User: My target is a YCII-related domain-containing protein from Hyphomicrobiales, possibly a single domain of it, and my binder is an antibody Fv.

Target: MITYFVVQSFTLGSRGAFIADDPVPATGAEHARRLAEKLAANKAGVIAFSRSGDQATGEFEDATVLFISGDLPTEVEEAIAA

Starting design: VH: QVQLQESGPGLVAPSQSLSITCTVSGFDLAYYRVNWVRQPPGKGLEWLGMILWFGSTSYNSALKSRLSISKDNSKSQVFLKMNSLHTDDTARYYCARVSKDIADYWGQGTTVTVSS VL: DIVLTQSPASLSASVGETVTITCRASGNVGDGLAWYQQKQGKSPQLLVYYIDKLADGVPSRFSGSGSGTQYSLKINSLQPDDFGSYYCQHGSFSTFTFGGGTKLEIK

The predicted pose of the binder on its target:
Amino acid sequence: MITYFVVQSFTLGSRGAFIADDPVPATGAEHARRLAEKLAANKAGVIAFSRSGDQATGEFEDATVLFISGDLPTEVEEAIAA
Amino acid sequence: QVQLQESGPGLVAPSQSLSITCTVSGFDLAYYRVNWVRQPPGKGLEWLGMILWFGSTSYNSALKSRLSISKDNSKSQVFLKMNSLHTDDTARYYCARVSKDIADYWGQGTTVTVSS
Amino acid sequence: DIVLTQSPASLSASVGETVTITCRASGNVGDGLAWYQQKQGKSPQLLVYYIDKLADGVPSRFSGSGSGTQYSLKINSLQPDDFGSYYCQHGSFSTFTFGGGTKLEIK
């Protein structure tokens, strides 16, 4: 069992689409939350989350949302909740 | 430096299954999405599917029932499996890293021929 | 699902000419339209992303444009190295689709 902590941000394109930035890894929940708060000032949307799973089988549990700000694409919420 | 390399079986009989491995370096699979794309001889590119950095997958709807994508982050490997092969599945198969919703780095591809 | 229709399927042009390749989308792609170049026997390479932004190292004689459902890649002053195939692509967070491709032959 391993837990990943990730911050995903979205930049608003000139045509109004949410463009997924490259995700930023974090070392824990507090680090992920702080980084997401920092990014939120300049991004159209930000989500920090964790996900636990088995590296050997690739089986992962549902994501735990740590922080959300702004707007997120619907398919992002579905991919994380899956 | 970012690299991707596909390794596959070369020749496979119809009705059997295809397994291809994409080995990556220069980035961490735990934090990047990866595409699979194929190209039949003399034809265009066809998107097969994507694995998200946390393991969820999305597939080309026309091929979804025959495809399975998985990965092992600790080995830096992404796997493509396709069942019930036809001769029409003969193609060069690529893996490609996704960054900012575009495919910025591609493997060299591996050719798979489906023939009796 | 978004379908991308490229035209022409093939064309021939001389060095120094200007060519335009078009990509028509079945629905709104927003900013999510890119162009790739594939030289004979090689993997595709990114040329243009977000409709009109050049990838690093791509010469300024390449340009992308378009809006709504109609998009174009323009190549000014064709060079011998521009021979190959070109693909438009739409991408979202979890899905991709490609146009059928355009084969460019240099006379």

How does the design sit on the target?

Advisor: Every structure and binding outcome here comes from computation, not measurement. Numbering is sequential along each chain and follows no antibody scheme.

Heavy Tyr31, Trp53 and Phe54 cover a largely nonpolar surface including target Val6, Pro23, Pro25, Phe49 and Ile80. In CDR-H3, heavy Ser99 hydrogen-bonds to target Asp22, and heavy Asp101 to the backbone of target Ala20. Light Asp31 bonds to the target backbone from Ser14 to Ala17, while CDR-L3 meets the target helix at Glu75.

User: Is heavy Ser99 to Arg likely to strengthen binding?

Advisor: No, it is predicted to be neutral. The hydrogen bond to target Asp22 becomes a salt bridge, but heavy Trp53 loses some packing and heavy Ser56 loses its bond to target Arg51, which may cancel any benefit.

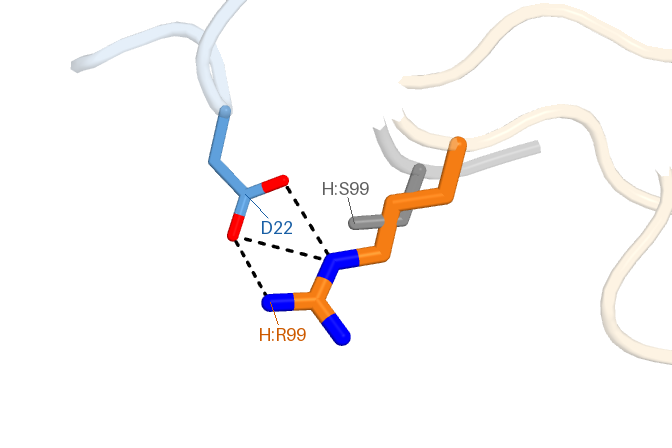
Heavy Ser99 to Arg beside target Asp22, with the old side chain gray, the new one orange and target residues blue. The close-ups each come from a single predicted structure, whose polar contacts are dashed; the text goes by what most predictions agree on, which may be fewer bonds.

User: Imagine a variant with heavy Leu52 to Asn, heavy Lys100 to Gln and light Phe93 to Tyr. How would its affinity compare?

Advisor: Predicted affinity is lower than the running best's. Originally, light Phe93 rests against target Ala20, Glu75 and Val76, while both heavy residues only graze the target. The variant cannot be placed reliably, and no single replacement can be blamed.

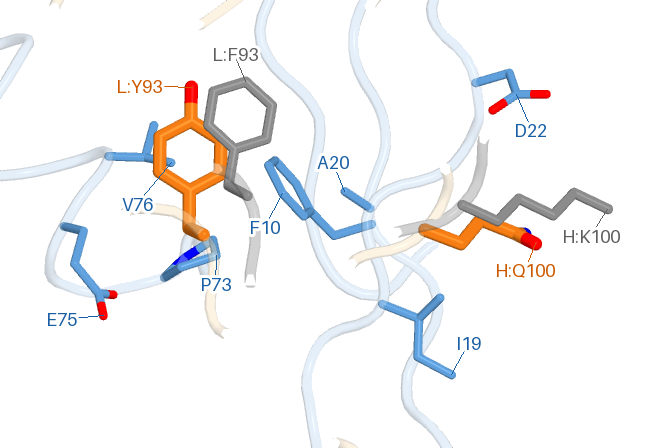
Light Phe93 to Tyr and heavy Lys100 to Gln, with target Ala20, Asp22, Glu75 and Val76.

User: Were the binder to carry heavy Tyr31 to Met, how would it fare?

Advisor: Likely on par with the running best. Methionine keeps the contacts with target Val6 and Pro25 and adds Pro23, while heavy Trp53 slips off target Val6 and Pro23. A flexible nonpolar chain seems an adequate substitute for the ring.

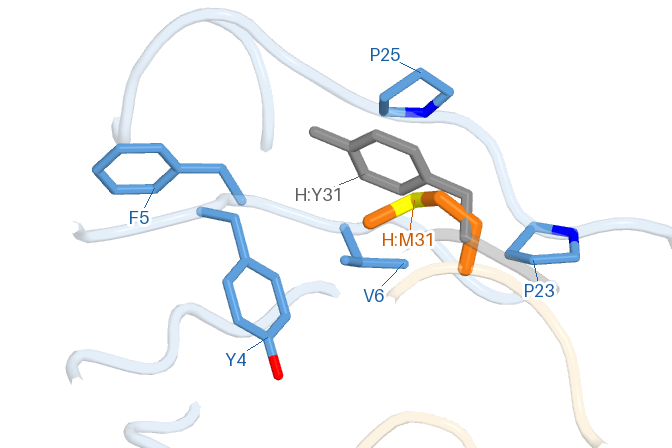
Heavy Tyr31 to Met, with target Val6, Pro23 and Pro25.

User: Is light Ser92 to Lys likely to strengthen binding?

Advisor: No, predicted binding stays about the same. Lysine trades a hydrogen bond with target Glu75 for a salt bridge. The cost of desolvating and ordering a long charged chain may offset the attraction.

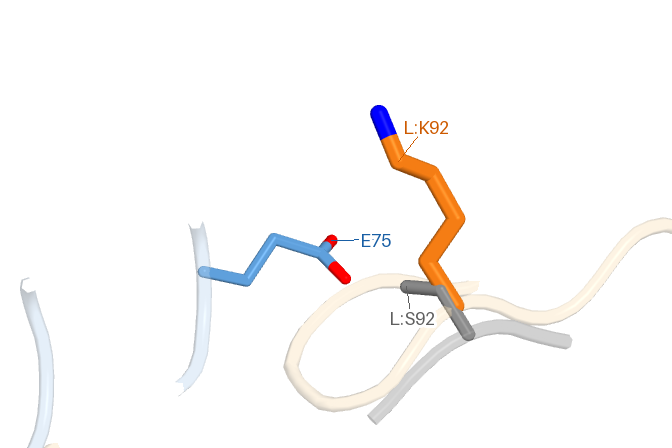
Light Ser92 to Lys beside target Glu75.

User: Suppose only heavy Asp101 changes, to Asn. How would affinity compare?

Advisor: It is expected to be lower. The hydrogen bond to the backbone of target Ala20 disappears, and asparagine merely brushes target Phe18 through Ala20. The side chains are similar in size, so the carboxylate probably matters, being the stronger hydrogen-bond acceptor.

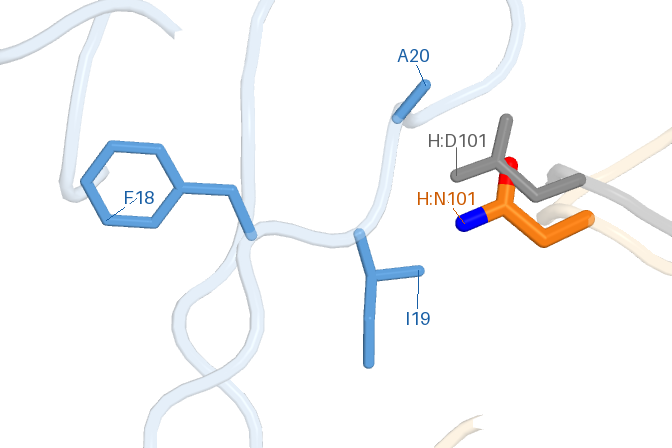
Heavy Asp101 to Asn, with target Phe18, Ile19 and Ala20.

User: How would the binder fare with heavy Phe54 to Asp?

Advisor: Likely worse than the running best. The phenyl ring nestles among target Phe49, Arg51, Ala79 and Ile80. With aspartate, no dependable binding arrangement emerges. A small charged group presumably suits this greasy site poorly, even with an arginine nearby.

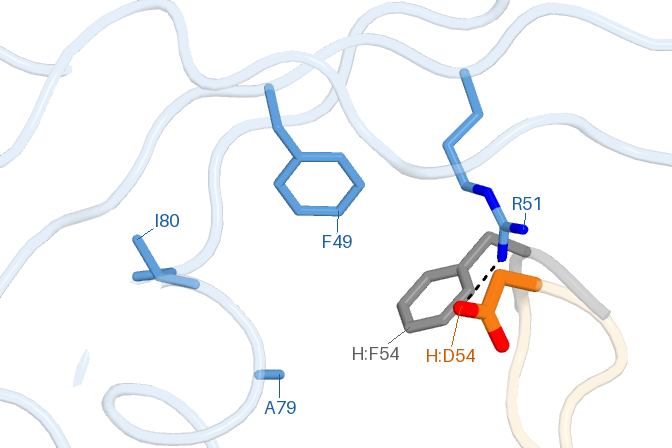
Heavy Phe54 to Asp, with target Phe49, Arg51, Ala79 and Ile80.

User: Is heavy Trp53 to Tyr likely to strengthen binding?

Advisor: Yes, the predicted gain is large, and this variant becomes the running best. Tyrosine keeps the packing against target Val6 and Pro23, gives up Phe49, and hydrogen-bonds to target Gln8. The backbone of light Phe93 also gains a bond to target Glu75. A ring with a polar tip seems well matched to a nonpolar patch bordered by glutamine.

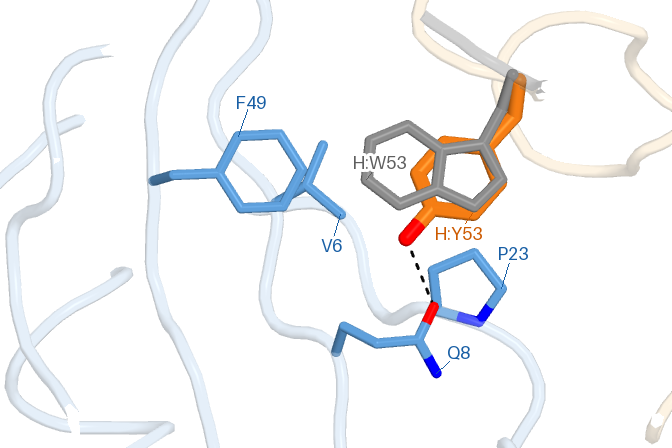
Heavy Trp53 to Tyr, with target Val6, Gln8, Pro23 and Phe49.

User: Imagine adding heavy Tyr32 to Leu to that design. How would affinity compare?

Advisor: Modelled affinity is roughly unchanged. Tyrosine only skims target Asp22, and leucine sits more closely against it, but nonpolar contact with a charged residue probably offers little.

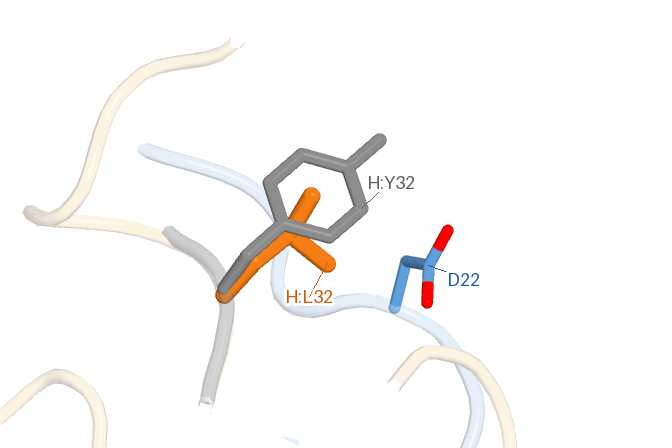
Heavy Tyr32 to Leu beside target Asp22.

User: Were it to carry heavy Phe54 to Tyr, light Asp31 to Ser and light Ser94 to Asn, how would it fare?

Advisor: Likely far worse than the running best. Heavy Tyr54 keeps target Phe49 and Arg51 but loses Ala79 and Ile80. Light Ser31 lacks the aspartate's hydrogen bonds to target Ser14 through Ala17, and light position 94 stays marginal to target Glu75. The lost packing and loop bonds are both plausible causes, but their effects cannot be separated.

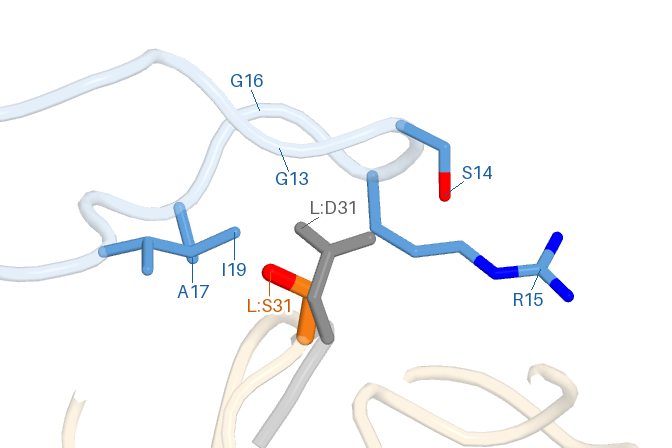
Light Asp31 to Ser, with target Gly13 through Ala17 and Ile19.

User: Is light Gly30 to Lys likely to strengthen binding?

Advisor: Yes, stronger binding is predicted, so it joins heavy Tyr53 in the running best. Glycine hardly reaches target Arg15 and Ala17, whereas lysine lies against both. Beside an arginine, its long hydrocarbon stem is a likelier source of benefit than its charge. Elsewhere, light Ser94 gains a hydrogen bond to target Glu75, while light Gly66 and Phe93 lose backbone bonds.

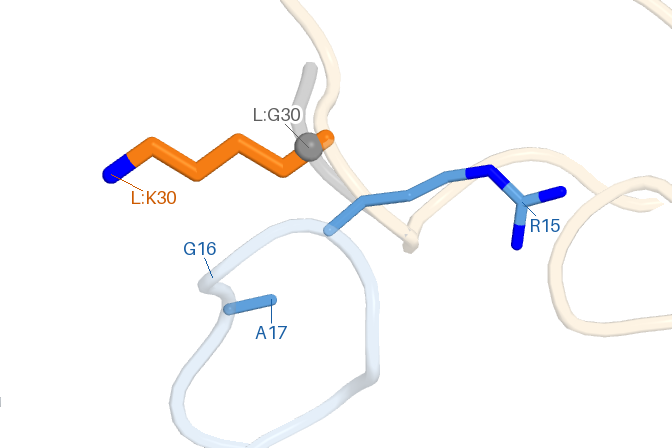
Light Gly30 to Lys, with target Arg15, Gly16 and Ala17.

User: Picture a variant differing only by light Ser94 to Thr. How would affinity compare?

Advisor: Computed affinity is comparable. Threonine still touches target Glu75 but loses serine's hydrogen bonds to it. Light Ser92 and heavy Asp101 also lose their bonds to the target. The contacts do not explain why this costs so little.

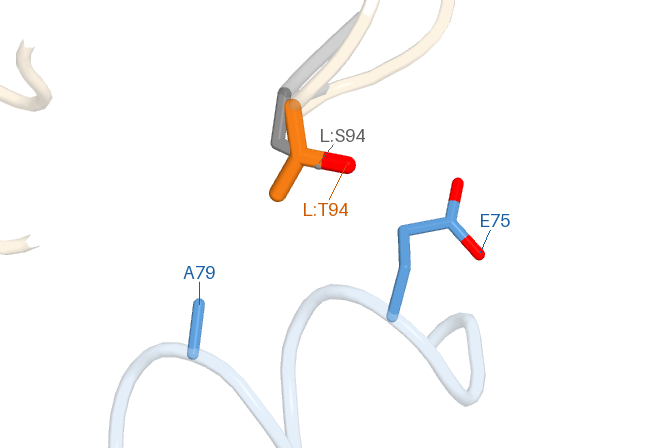
Light Ser94 to Thr, with target Glu75 and Ala79.

User: How would heavy Ser56 to Asn fare?

Advisor: Likely worse than the running best. Asparagine keeps the bond to the backbone of target Ala79 but loses the one to Arg51, and heavy Tyr53 comes away from target Val6 and Pro23. The larger side chain may nudge CDR-H2 out of position.

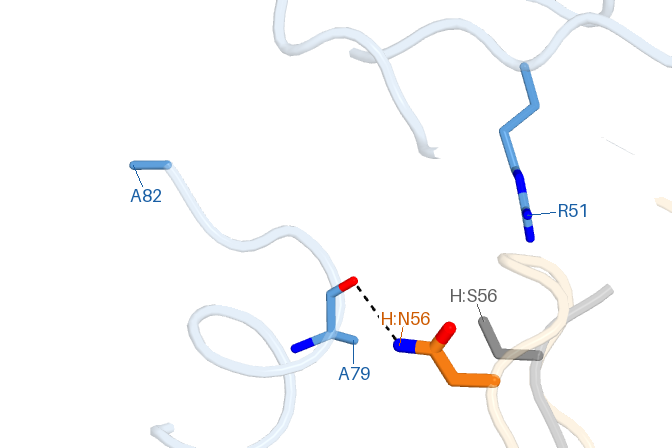
Heavy Ser56 to Asn, with target Arg51, Ala79 and Ala82.

User: Is heavy Tyr31 to Trp likely to strengthen binding?

Advisor: No, the prediction is neutral. Tryptophan retains target Val6 and Pro25 and extends to Tyr4 and Pro23. As with methionine, wider contact brings no clear gain, suggesting that tyrosine already covers this patch well enough.

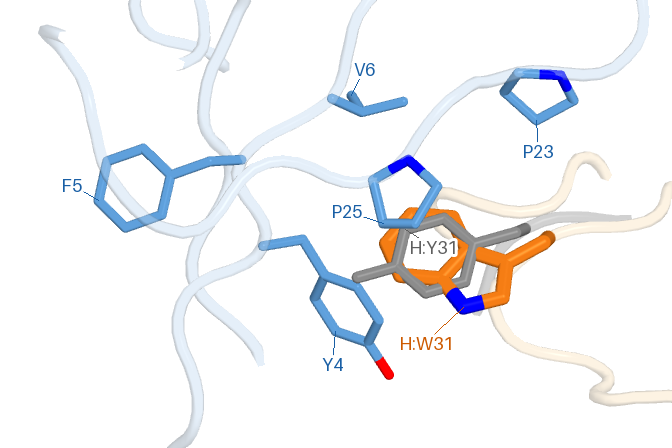
Heavy Tyr31 to Trp, with target Tyr4, Val6, Pro23 and Pro25.

User: Imagine heavy Tyr32 to His, light Gly32 to Leu and light Ser94 to Thr together. How would affinity compare?

Advisor: Predicted affinity is higher, and all three enter the running best. Light Leu32 reaches target Ala17, where glycine makes no lasting contact. Heavy His32 eases away from target Asp22, and light Thr94 touches target Glu75 without hydrogen bonds. Since the threonine is neutral alone, the leucine's new packing is a plausible contributor, but no variant isolates it.

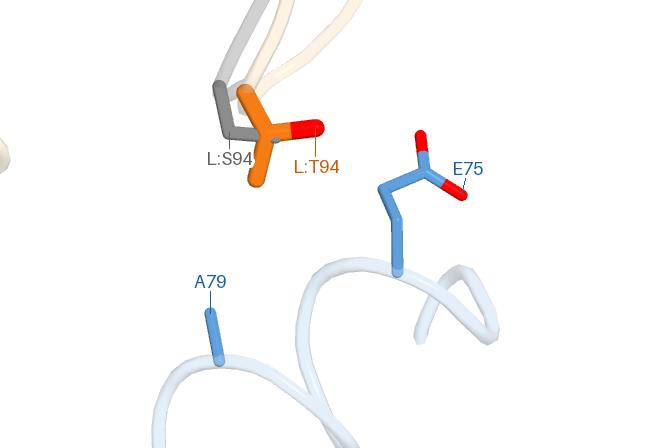
Light Ser94 to Thr within the combined variant, with target Glu75 and Ala79.

User: Were the binder to carry light Ser92 to Tyr, how would it fare?

Advisor: Likely worse than the running best. Serine now scarcely meets target Glu75, while tyrosine contacts target Phe18, Pro73, Glu75 and Val76 and bonds to the Phe18 backbone. However, heavy Asp101 loses its bond to target Ala20, and light Phe93 leaves target Gln8. The rigid ring may disturb its neighbours in a way the flexible lysine avoids.

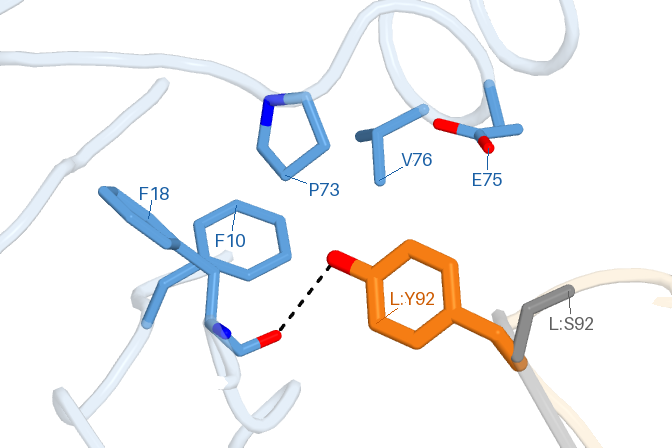
Light Ser92 to Tyr, with target Phe18, Pro73, Glu75 and Val76.

User: Is combining heavy Tyr31 to Ser, heavy Ser99 to Asp and light Ser92 to Tyr likely to strengthen binding?

Advisor: No, it is predicted to weaken binding greatly. Heavy Ser31 gives up the packing on target Val6, Pro23 and Pro25. Heavy Asp99 puts a negative charge beside target Asp22 in place of a hydrogen bond. Light Tyr92, unfavorable alone, here leans on target Pro73. All three may contribute.

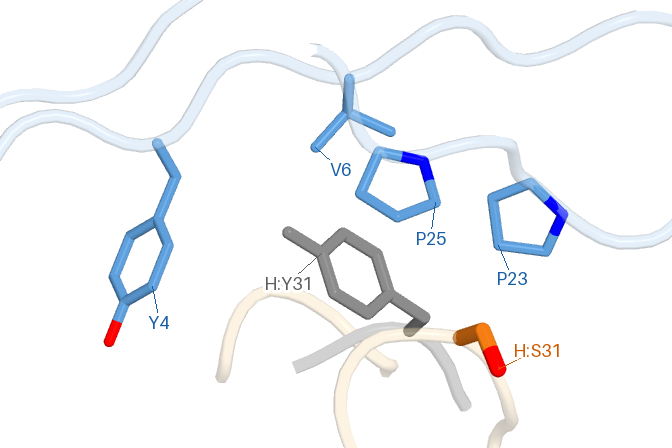
Heavy Tyr31 to Ser, with target Tyr4, Val6, Pro23 and Pro25.

User: Consider heavy Tyr31 to Phe, heavy Phe54 to Arg and light Asp31 to Arg. How would affinity compare?

Advisor: It is expected to be far lower. There is no trustworthy model of the new contacts. Phenylalanine is a conservative replacement, but the arginines remove the ring against target Phe49 and Ile80 and the carboxylate holding the loop around target Arg15. Either could be costly.

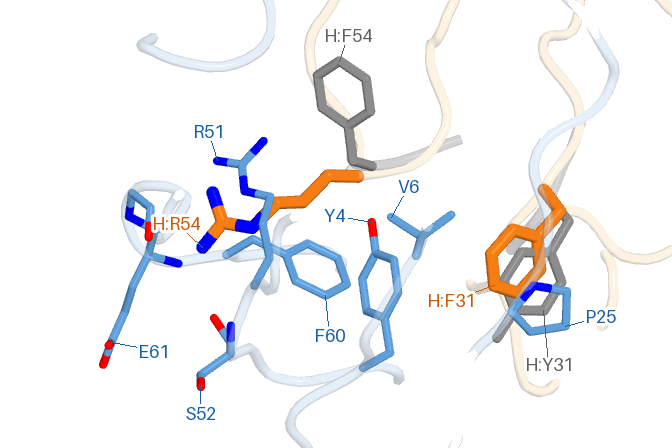
Heavy Phe54 to Arg and Tyr31 to Phe laid onto the earlier design's pose, with target Tyr4, Val6, Pro25 and Arg51.

User: Which design is best overall?

Advisor: The one carrying heavy Tyr32 to His and Trp53 to Tyr, with light Gly30 to Lys, Gly32 to Leu and Ser94 to Thr. It is predicted to bind far better than the start, and its interface is modelled with confidence.

Final design: VH: QVQLQESGPGLVAPSQSLSITCTVSGFDLAYHRVNWVRQPPGKGLEWLGMILYFGSTSYNSALKSRLSISKDNSKSQVFLKMNSLHTDDTARYYCARVSKDIADYWGQGTTVTVSS VL: DIVLTQSPASLSASVGETVTITCRASGNVKDLLAWYQQKQGKSPQLLVYYIDKLADGVPSRFSGSGSGTQYSLKINSLQPDDFGSYYCQHGSFTTFTFGGGTKLEIK

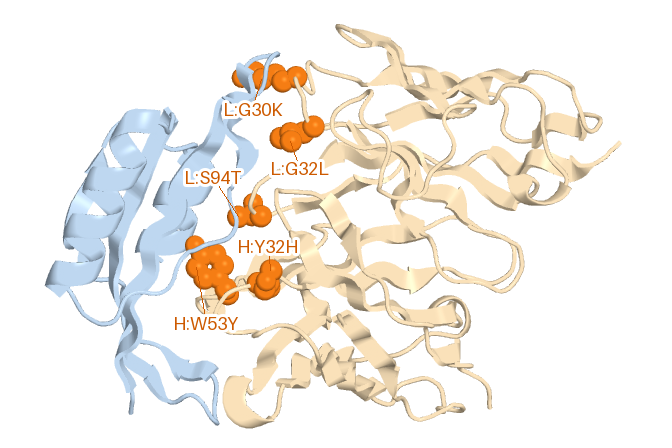
The whole final complex, with the target pale blue, the binder pale orange and side chains that differ from the start as orange spheres.

User: What does this target want from a binder?

Advisor: On the heavy chain, the predictions favor Tyr53, which combines nonpolar packing with a hydrogen bond to target Gln8, and Phe54 against target Phe49 and Ile80. Heavy position 31 accepts sizeable hydrophobic side chains, with Tyr, Met and Trp faring alike. Small Ser at heavy 56 and charged Asp at heavy 101 are each preferred to Asn.

On the light chain, they favor Asp31 against the target backbone from Ser14 to Ala17, flanked by side chains long enough to pack there: light Lys30 and possibly Leu32. Light Phe93 supplies a ring against target Ala20 and Val76.

They disfavor Asp at heavy 54 and Tyr at light 92. Combined variants also caution, less directly, against Arg or Tyr at heavy 54, a small residue at heavy 31, an acid at heavy 99, and losing light Asp31. New salt bridges to target Asp22 or Glu75 bring no predicted gain, so weigh each added contact against what it may displace.